An antibody Fv against a Natronococcus iron-sulfur domain protein

The target is an iron-sulfur domain-containing protein from Natronococcus, or possibly one domain of it. The site consists mostly of loops rich in acidic residues, together with a short helical stretch.

Target sequence: MTRLVELEANGPRKLEPSDIDDEKGDVAVCQCGLSASFPFCDGSHRRTGDEEEATTYVYDDDGERSVVERVVTREDVDGSDE

Starting Fv: VH: EVQLVESGGGLVKPGGSLKLSCTASGFTFSNYGMSWVRQTPEKRLEWVAFIIPSGSRKYYPDTVKGRFTISRDNAENTLYLQMSSLKSEDTAIYYCARDQYDSLDYWGLGTTLTVSS VL: DIQMTQSPSSLSASLGGRVTITCKASQDIEYSVAWYQHKPGKGPRLLIHYTSRLQPGIPSRFSGSGSGRDYSFSISNLEPEDVATYYCLQYLGNGSFGAGTKLELK

Here is the predicted structure of the unmutated complex.
């Protein structure tokens, strides 16, 4: 399965020792791309548990998803319209 | 110390509605996802709902989707479960639990819902 | 949905002994398993998370291991306080619990 996400940041997030959870001694980093608190996990990955192989998804701000048929760029649509 | 206190359980007829509340203290409520989990009379544990820290995304199993709504008020440190179209199968002890990104690390004592004719 | 098959459904063991409980997931859950102790009249208590990490305040006689689909939980040096029902939870996707194991002492 593949997941398309939009990222807003232009640079790295540096982690500090204070980002580590005092009780568990760890920090959970978002690997699904959907966190509303990126780059930290917030549980939004829960929707991805039933994704199918060889299928591409995109998620909206409410956590609802759509299957992506294909990604189209300006060149693919004959970007001369620009 | 983390404390979670559920309230609002009771006896309801099939088709009825009820809203559960859970008040949280001892931690920064808005930093944590929250879940409702129920224990059936057969002693099975079933996840019922999850809400992310901001409250903007909510997750449910098919058994309750469309009938139950989880919500939170981060200013009041309170989690809610609005239940409607209740069925006898919804009879259970309902627990509020803090969801630490992957596990439910603190639970309340539960509040009992009985759905009976 | 990911299903968890927990075995056995009940156990009887002697004080000071050792028991092992297993959970098998319907798919690879990537170490995302937790183990809970539940006593009547109380909320469940988290013992172990992420397969083998002890929650703060939990004695080291509780342990967990596993990978892929197959996970185990053990209690050594059994004490009277360990009489309870134990559950596994997978949390890779939407959470789901094993059916539980009731532990009794002989």
């Amino acid at each position: 399965m593949t997941r398309l996400v939009e990222l807003e940041a232009n640079g790295p997030r540096k982690l500090e020792p204070s980002d580590i959870d005092d009780e568990k001694g760890d920090v959970a980093v978002c690997q699904c791309g959907l966190s509303a608190s990126f780059p930290f996990c917030d549980g939004s990955h829960r929707r991805t548990g039933d994704e199918e192989e060889a299928t591409t998804y995109v998620y909206d701000d409410d956590g609802e998803r759509s299957v992506v048929e294909r990604v189209v760029t300006r060149e693919d649509v004959d970007g001369s319209d620009e | 110390e983390v404390q979670l206190v559920e309230s609002g359980g009771g006896l309801v007829k099939p088709g009825g509605s009820l809203k559960l509340s859970c008040t949280a203290s001892g931690f920064t409520f808005s930093n944590y996802g929250m879940s409702w989990v129920r224990q059936t009379p057969e002693k099975r544990l079933e996840w019922v709902a999850f809400i992310i820290p901001s409250g903007s995304r909510k997750y449910y199993p098919d058994t309750v989707k469309g009938r139950f709504t989880i919500s939170r008020d981060n200013a009041e440190n309170t989690l809610y479960l609005q239940m409607s179209s209740l069925k006898s199968e919804d009879t259970a002890i309902y627990y509020c639990a803090r969801d630490q990104y992957d596990s439910l690390d603190y639970w309340g004592l539960g509040t009992t819902l009985t759905v009976s004719s | 949905d990911i299903q968890m098959t927990q075995s056995p459904s009940s156990l009887s063991a002697s004080l000071g002994g050792r028991v092992t409980i297993t959970c098998k997931a319907s798919q690879d859950i990537e170490y995302s398993v937790a183990w809970y102790q539940h006593k009547p009249g109380k909320g469940p208590r988290l013992l172990i998370h992420y397969t083998s990490r002890l929650q703060p305040g939990i004695p080291s006689r509780f342990s967990g291991s596993g990978s892929g689909r197959d996970y185990s939980f053990s209690i050594s040096n059994l004490e009277p306080e360990d009489v309870a029902t134990y559950y596994c939870l997978q949390y890779l996707g939407n959470g789901s619990f094993g059916a539980g194991t009731k532990l009794e002492l002989k």

Binder residues carry H: for the heavy chain or L: for the light and are numbered sequentially along each chain; target residues have no prefix. Every structure and binding outcome here is computed rather than measured. Each step starts from the reference, the best design so far.

Think of the first swap, H:Asp99Lys in CDR-H3, as a large downgrade to predicted binding. The aspartate forms a salt bridge with Arg46, and lysine would put a positive charge against that arginine. Repulsion is a reasonable inference, though the variant cannot be placed reliably on the target. The starting design remains the reference.

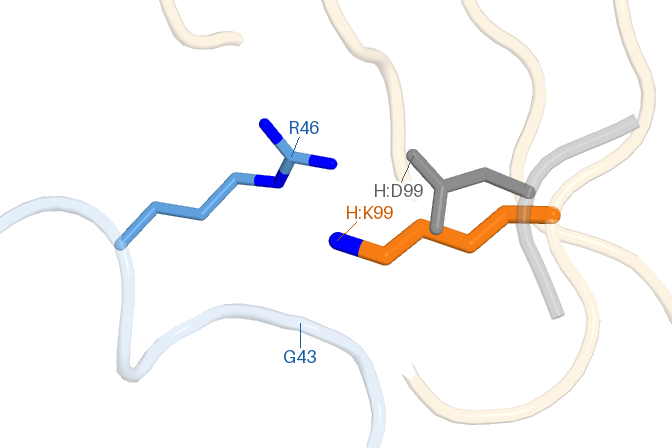
H:Asp99Lys laid onto the earlier pose near Gly43 and Arg46, with the old side chain gray, the new one orange and target residues blue. Dashes in these pictures mark polar contacts in a single prediction; a bond that most other predictions lack is treated as absent in the text.

Applied to this binder, H:Gln100His/L:Gly95Leu is predicted to be beneficial. In CDR-H3, glutamine hydrogen-bonds to Asp21 and rests against Lys24, whereas histidine only grazes them in this model. In CDR-L3, leucine packs against Arg46, which glycine hardly reached. That added packing may explain the gain, but neither swap is tested alone. The pair becomes the reference.

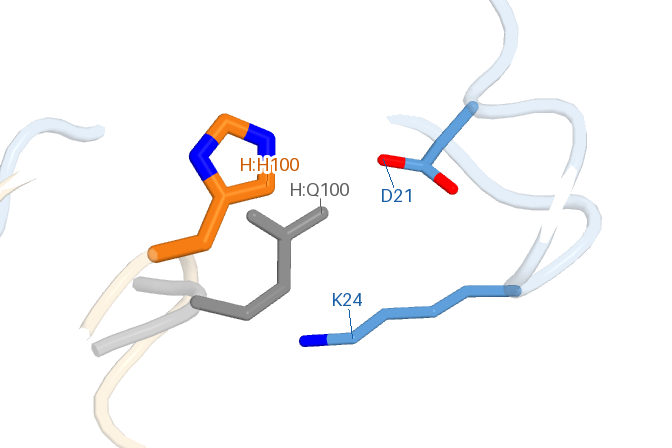
H:Gln100His beside Asp21 and Lys24.

H:Phe50Ile/H:Tyr101Phe/L:Pro56Gln/L:Tyr91Arg is likely a major setback. In the reference, H:Phe50 lies against Gly43 and Arg46, H:Tyr101 against Ala28 and L:Pro56 against Glu23, while L:Tyr91 brushes His45. Losing a ring and adding a positive charge near Arg46 could both hurt, but there is no trustworthy pose to show it. The swaps are dropped.

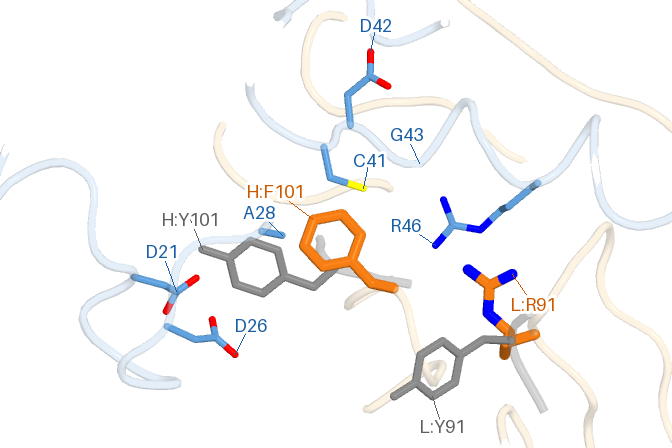
H:Tyr101Phe and L:Tyr91Arg with target residues including Ala28, Cys41 and Arg46.

For H:Tyr101Glu on its own, the prediction is unfavorable. Glutamate keeps the packing against Ala28 and adds Lys24, but brings its charge close to Asp21 and Asp26. Elsewhere, H:Asp102 gains a salt bridge to Arg46, while H:Tyr59 loses its packing there. The crowding of acids may outweigh the gains, and the reference stands.

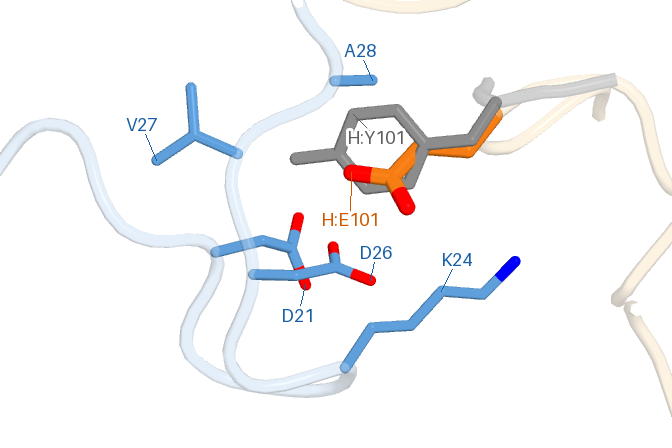
H:Tyr101Glu among Asp21, Lys24, Asp26, Val27 and Ala28.

Think of H:Tyr101Glu/L:Ser32Asp/L:Pro56Leu/L:Gly93Leu as an upgrade to predicted binding. The glutamate still sits near Asp21 and Asp26, but now also reaches Val27 and hydrogen-bonds to the Ala28 backbone. L:Leu56 in CDR-L2 keeps the packing on Glu23 and adds a backbone-to-backbone hydrogen bond, plausibly through the amide hydrogen that proline lacks. L:Leu93 settles against Gly49 and Asp50, L:Asp32 merely skims His45, and salt bridges appear from H:Asp102 to Arg46 and from H:Asp105 to Lys24. Since the glutamate alone was unfavorable, the light-chain swaps appear to offset or accommodate it. All four are carried forward.

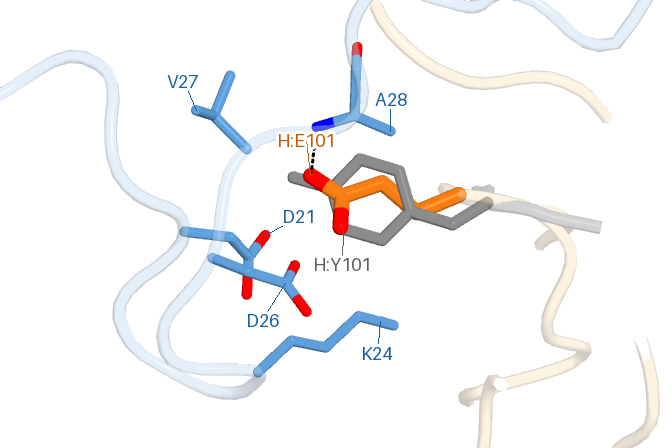
H:Tyr101Glu in the combined variant, with Asp21, Lys24, Asp26, Val27 and Ala28.

Applied to the new reference, H:Phe50His/H:Asp99Trp/H:Asp102Tyr/L:Leu56Asn is predicted to be strongly detrimental. This step removes the aspartates that pair with Arg46, makes the ring beside it more polar and replaces the leucine on Glu23. No dependable complex emerges, so damage around Arg46 is only the probable cause. The reference is unchanged.

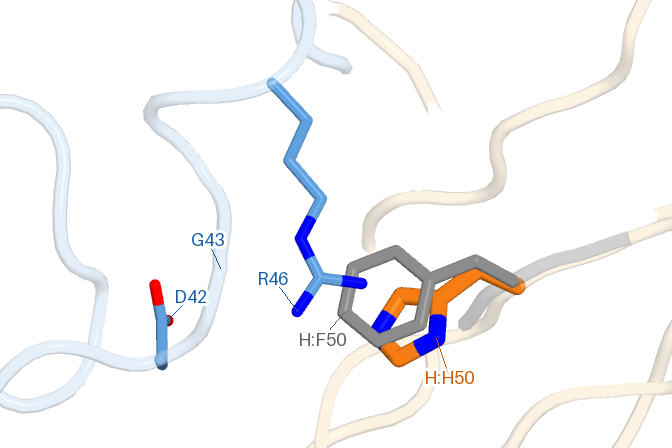
H:Phe50His laid onto the earlier pose, near Asp42, Gly43 and Arg46.

H:His100Thr/H:Glu101Tyr/L:Leu92Tyr/L:Leu93Lys is likely a large setback. H:His100 hydrogen-bonds to Asp21 in the current reference, and threonine leans on Lys24 instead. H:Tyr101 meets Cys41 but gives up the glutamate's contacts, L:Tyr92 finds no stable partner, and L:Lys93 holds Gly49 without Asp50. H:Asp102 also leaves His45 and Arg46 for Lys24, which suggests a rearranged CDR-H3. None of this is kept.

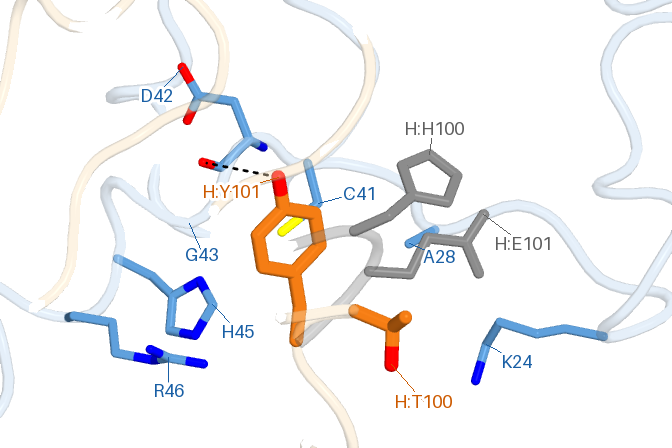
H:Glu101Tyr and H:His100Thr with target residues including Lys24, Ala28 and Cys41.

For L:Leu92Asp, the computed verdict is unfavorable. Leucine only skims His45, Arg46 and Gly49, and aspartate makes no lasting contact despite the nearby arginine. The cost may be indirect: L:Asn94 loses its backbone hydrogen bond with Arg46, and H:Glu101 slips off Val27. The leucine stays.

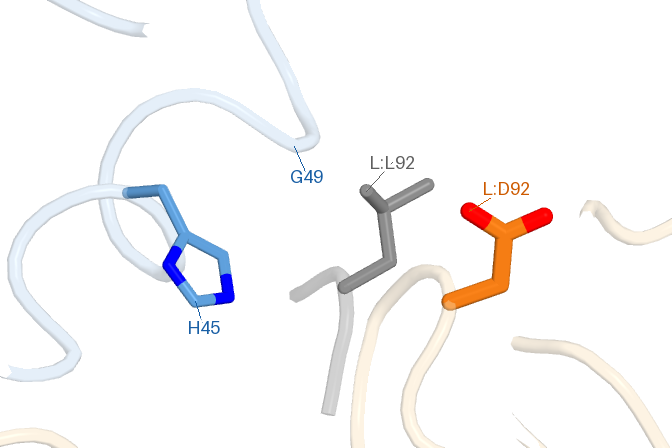
L:Leu92Asp near His45 and Gly49.

Think of H:Ser56Met/L:Asn94Gly as a steep downgrade to modelled binding. In CDR-H2, methionine packs against Asp61, where serine made only glancing contact. In CDR-L3, however, the backbone hydrogen bond from L:Asn94 to Arg46 disappears, perhaps because glycine loosens the loop. The salt bridge from H:Asp105 to Lys24 goes too, and the pair is discarded.

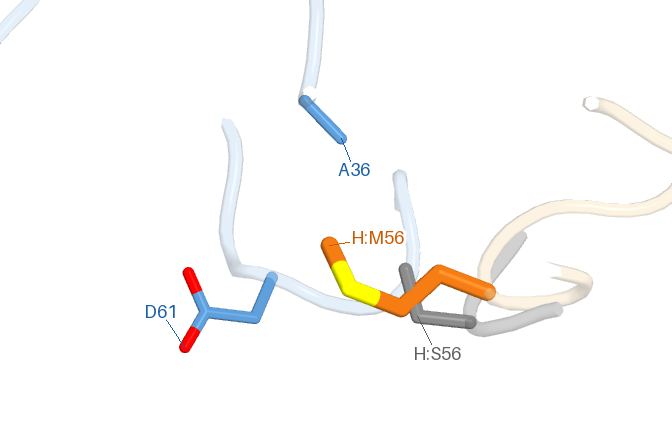
H:Ser56Met with Ala36 and Asp61.

Applied alone, H:His100Thr is predicted to be highly detrimental to binding. The hydrogen bond to Asp21 is traded for one to Lys24. H:Asp102 again turns toward Lys24 and lets go of His45, while H:Glu101 loses its packing on Lys24 and Val27. New light-chain hydrogen bonds to His45 and Arg46 evidently do not compensate. The histidine, which may help organize the loop, is retained.

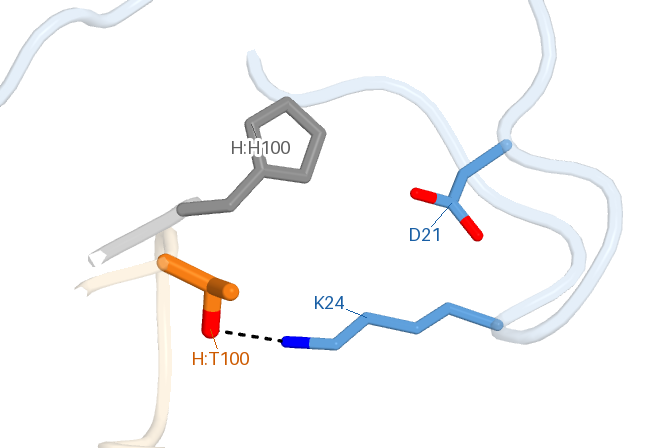
H:His100Thr beside Asp21 and Lys24.

H:Asp99Lys/L:Gln27Asn is likely a severe setback. Along with reversing the charge facing Arg46, it shortens a CDR-L1 side chain that hydrogen-bonds to the Gly49 backbone. The pose is too uncertain to read, but the lysine alone did comparable harm in the starting design and is the main suspect. Neither swap is adopted.

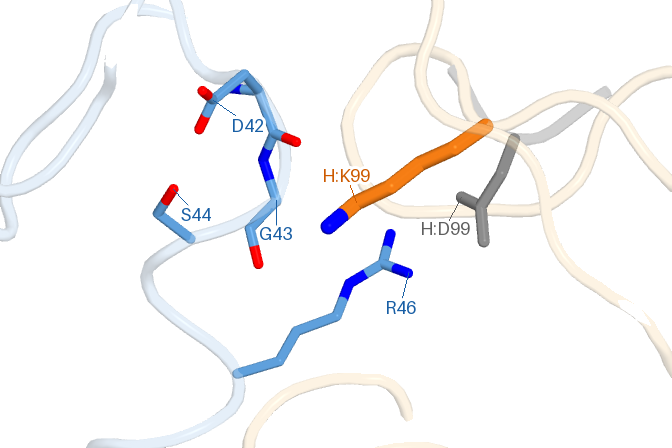
H:Asp99Lys laid onto the earlier pose, with Asp42, Gly43, Ser44 and Arg46.

For H:Tyr59Phe/H:Glu101Leu/H:Asp102Glu/L:Leu95Asp, the prediction is very unfavorable. H:Phe59 preserves the tyrosine's packing but has no hydroxyl for the Ser44 backbone. H:Leu101 rests on Asp21 and Lys24, abandoning Val27 and Ala28. H:Glu102 holds His45 but loses the salt bridge to Arg46, while L:Asp95 makes one in place of the leucine's packing. That replacement bridge does not rescue the set, and the reference holds.

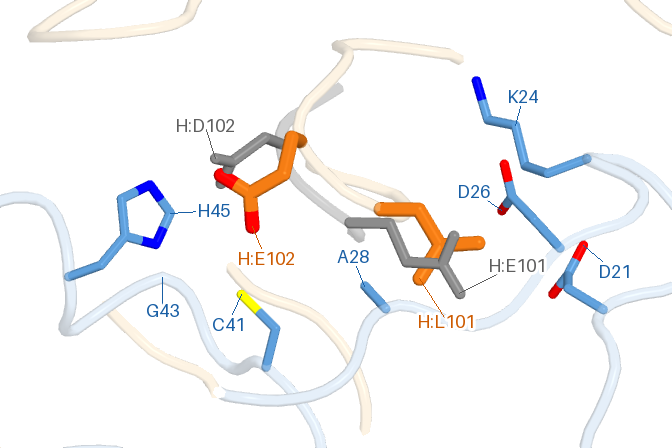
H:Glu101Leu and H:Asp102Glu with target residues including Asp21, Lys24 and His45.

Think of H:Ser56Gly/L:Leu93Gln as a downgrade to expected binding. H:Gly56 is as marginal to Asp61 and Asp62 as the serine was. L:Gln93 only brushes Gly49, giving up the leucine's fit against Gly49 and Asp50, and both L:Tyr91 and L:Asn94 lose contacts with Arg46. The visible losses center on CDR-L3, although the glycine may contribute. Both swaps are left behind.

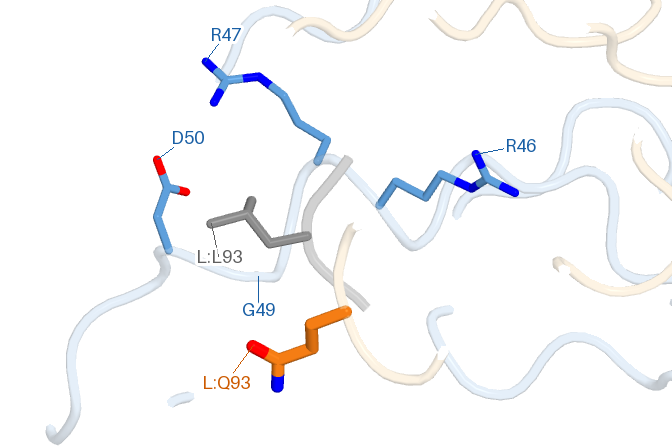
L:Leu93Gln near Arg46, Arg47, Gly49 and Asp50.

Applied to this binder, L:Leu56Phe/L:Leu93Ala is predicted to be roughly neutral. Phenylalanine reproduces the leucine's backbone hydrogen bond and packing with Glu23. Alanine still sits against Gly49, though it no longer reaches Asp50 and L:Tyr91 comes off Arg46. These positions seem to tolerate other nonpolar side chains, at least together. The reference keeps its leucines.

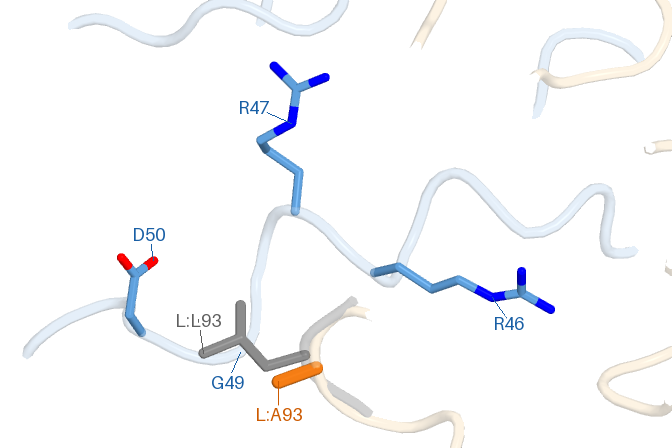
L:Leu93Ala near Arg46, Arg47, Gly49 and Asp50.

H:Phe50Glu/H:Asp99Glu/L:His49Asn/L:Leu93Val is likely a major setback. It removes the ring on Gly43 and Arg46, lengthens an acid paired with Arg46, replaces a framework histidine lying against Lys24 and trims the side chain on Gly49 and Asp50. Without a credible pose the causes cannot be separated, but extra negative charge near Arg46 is apparently not enough. The set is dropped.

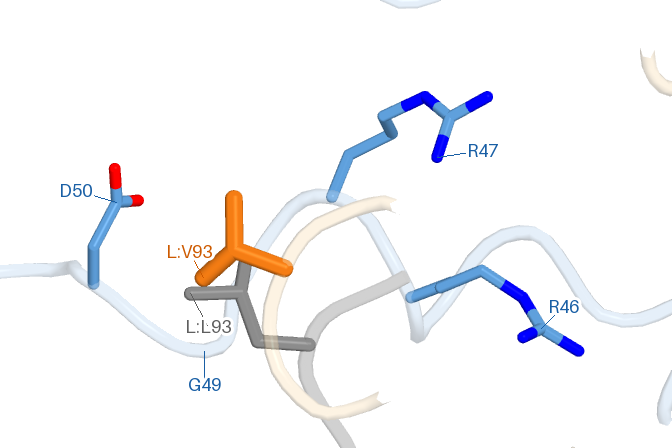
L:Leu93Val with Arg46, Arg47, Gly49 and Asp50.

For H:Phe50Gly/L:Leu56Phe, the computed result is strongly unfavorable. L:Phe56 again keeps the Glu23 contacts, as it did in the neutral pair, so suspicion falls on the glycine. It leaves nothing at that position to meet Gly43 and Arg46, and both H:Arg57 and H:Tyr59 lose contacts with Ser44. The ring may support its neighbors as well as touching the target. The reference stands.

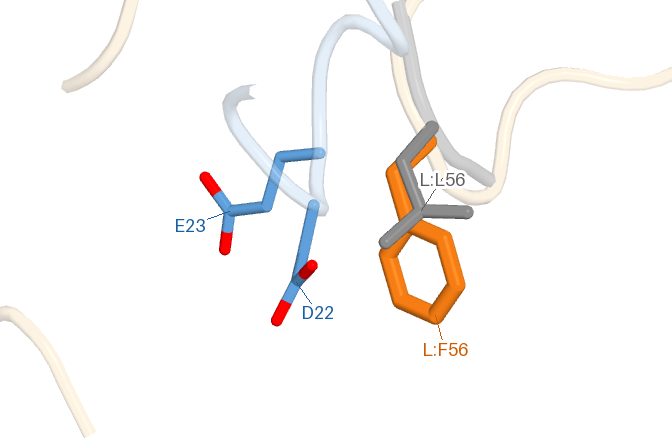
L:Leu56Phe beside Asp22 and Glu23.

Think of H:Arg57His as a large downgrade to predicted binding. This CDR-H2 arginine hydrogen-bonds to Ser44 and the backbones of Leu34 and Asp61, and lies along Asp62 and Gly63. Histidine keeps the Asp61 bond and touches Arg47, but seems too short to span the rest. H:Tyr59 also loses its hold on Ser44. The arginine stays.

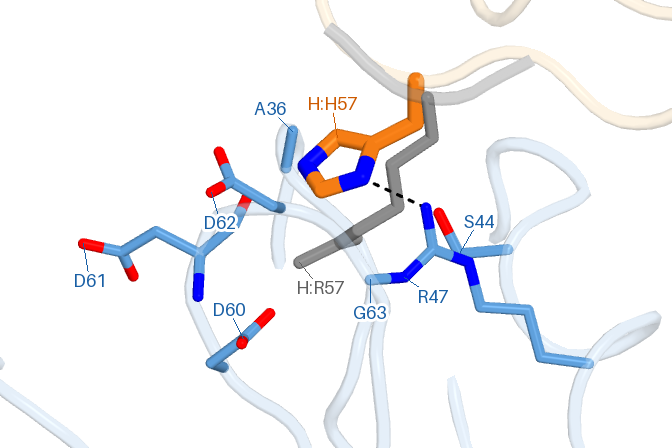
H:Arg57His with target residues including Ser44, Arg47, Asp61 and Asp62.

Applied to the reference, H:Pro53Ala is predicted to be beneficial for binding. The CDR-H2 proline rests on Asp42, whereas alanine has no persistent contact. H:Ile52 leaves Asp42 too, and L:Gln55 gains packing on Glu23. These contacts do not readily explain the gain, though removing proline might let the loop relax. The swap is kept.

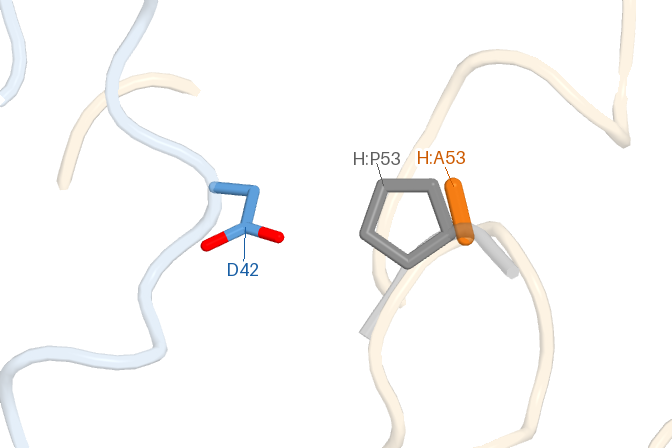
H:Pro53Ala beside Asp42.

The best design overall carries H:Pro53Ala/H:Gln100His/H:Tyr101Glu and L:Ser32Asp/L:Pro56Leu/L:Gly93Leu/L:Gly95Leu. It is predicted to bind far better than the starting Fv, and its interface is modelled with confidence.

Final Fv: VH: EVQLVESGGGLVKPGGSLKLSCTASGFTFSNYGMSWVRQTPEKRLEWVAFIIASGSRKYYPDTVKGRFTISRDNAENTLYLQMSSLKSEDTAIYYCARDHEDSLDYWGLGTTLTVSS VL: DIQMTQSPSSLSASLGGRVTITCKASQDIEYDVAWYQHKPGKGPRLLIHYTSRLQLGIPSRFSGSGSGRDYSFSISNLEPEDVATYYCLQYLLNLSFGAGTKLELK

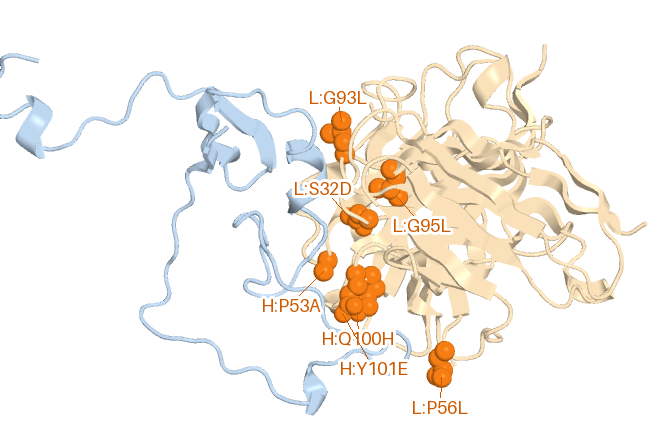
The whole final complex, with the target pale blue, the binder pale orange and side chains that differ from the start as orange spheres.

The predictions favor a binder that surrounds Arg46 with both charge and packing: aspartates at H:99 and H:102, aromatic rings at H:50, H:59 and L:91, leucine at L:95 and the backbone of L:Asn94. Next to this cluster, they favor the long reach of arginine at H:57 and a tyrosine hydroxyl at H:59 for Ser44. On the loop from Asp21 to Asp26, histidine is much preferred to threonine at H:100, while H:Arg98, H:Asp105 and L:Arg53, none of them varied, pair with Glu23, Lys24 and Asp26 respectively. Leucine or phenylalanine appears to suit L:56, and a nonpolar side chain against Gly49 suits L:93. Alanine is preferred to proline at H:53, and glutamate at H:101 features in a gain only alongside light-chain swaps.

The models argue most directly against a positive charge at H:99, histidine at H:57, threonine at H:100 and aspartate at L:92. With less certainty, because those swaps came in pairs, they also argue against glycine at H:50 or L:94.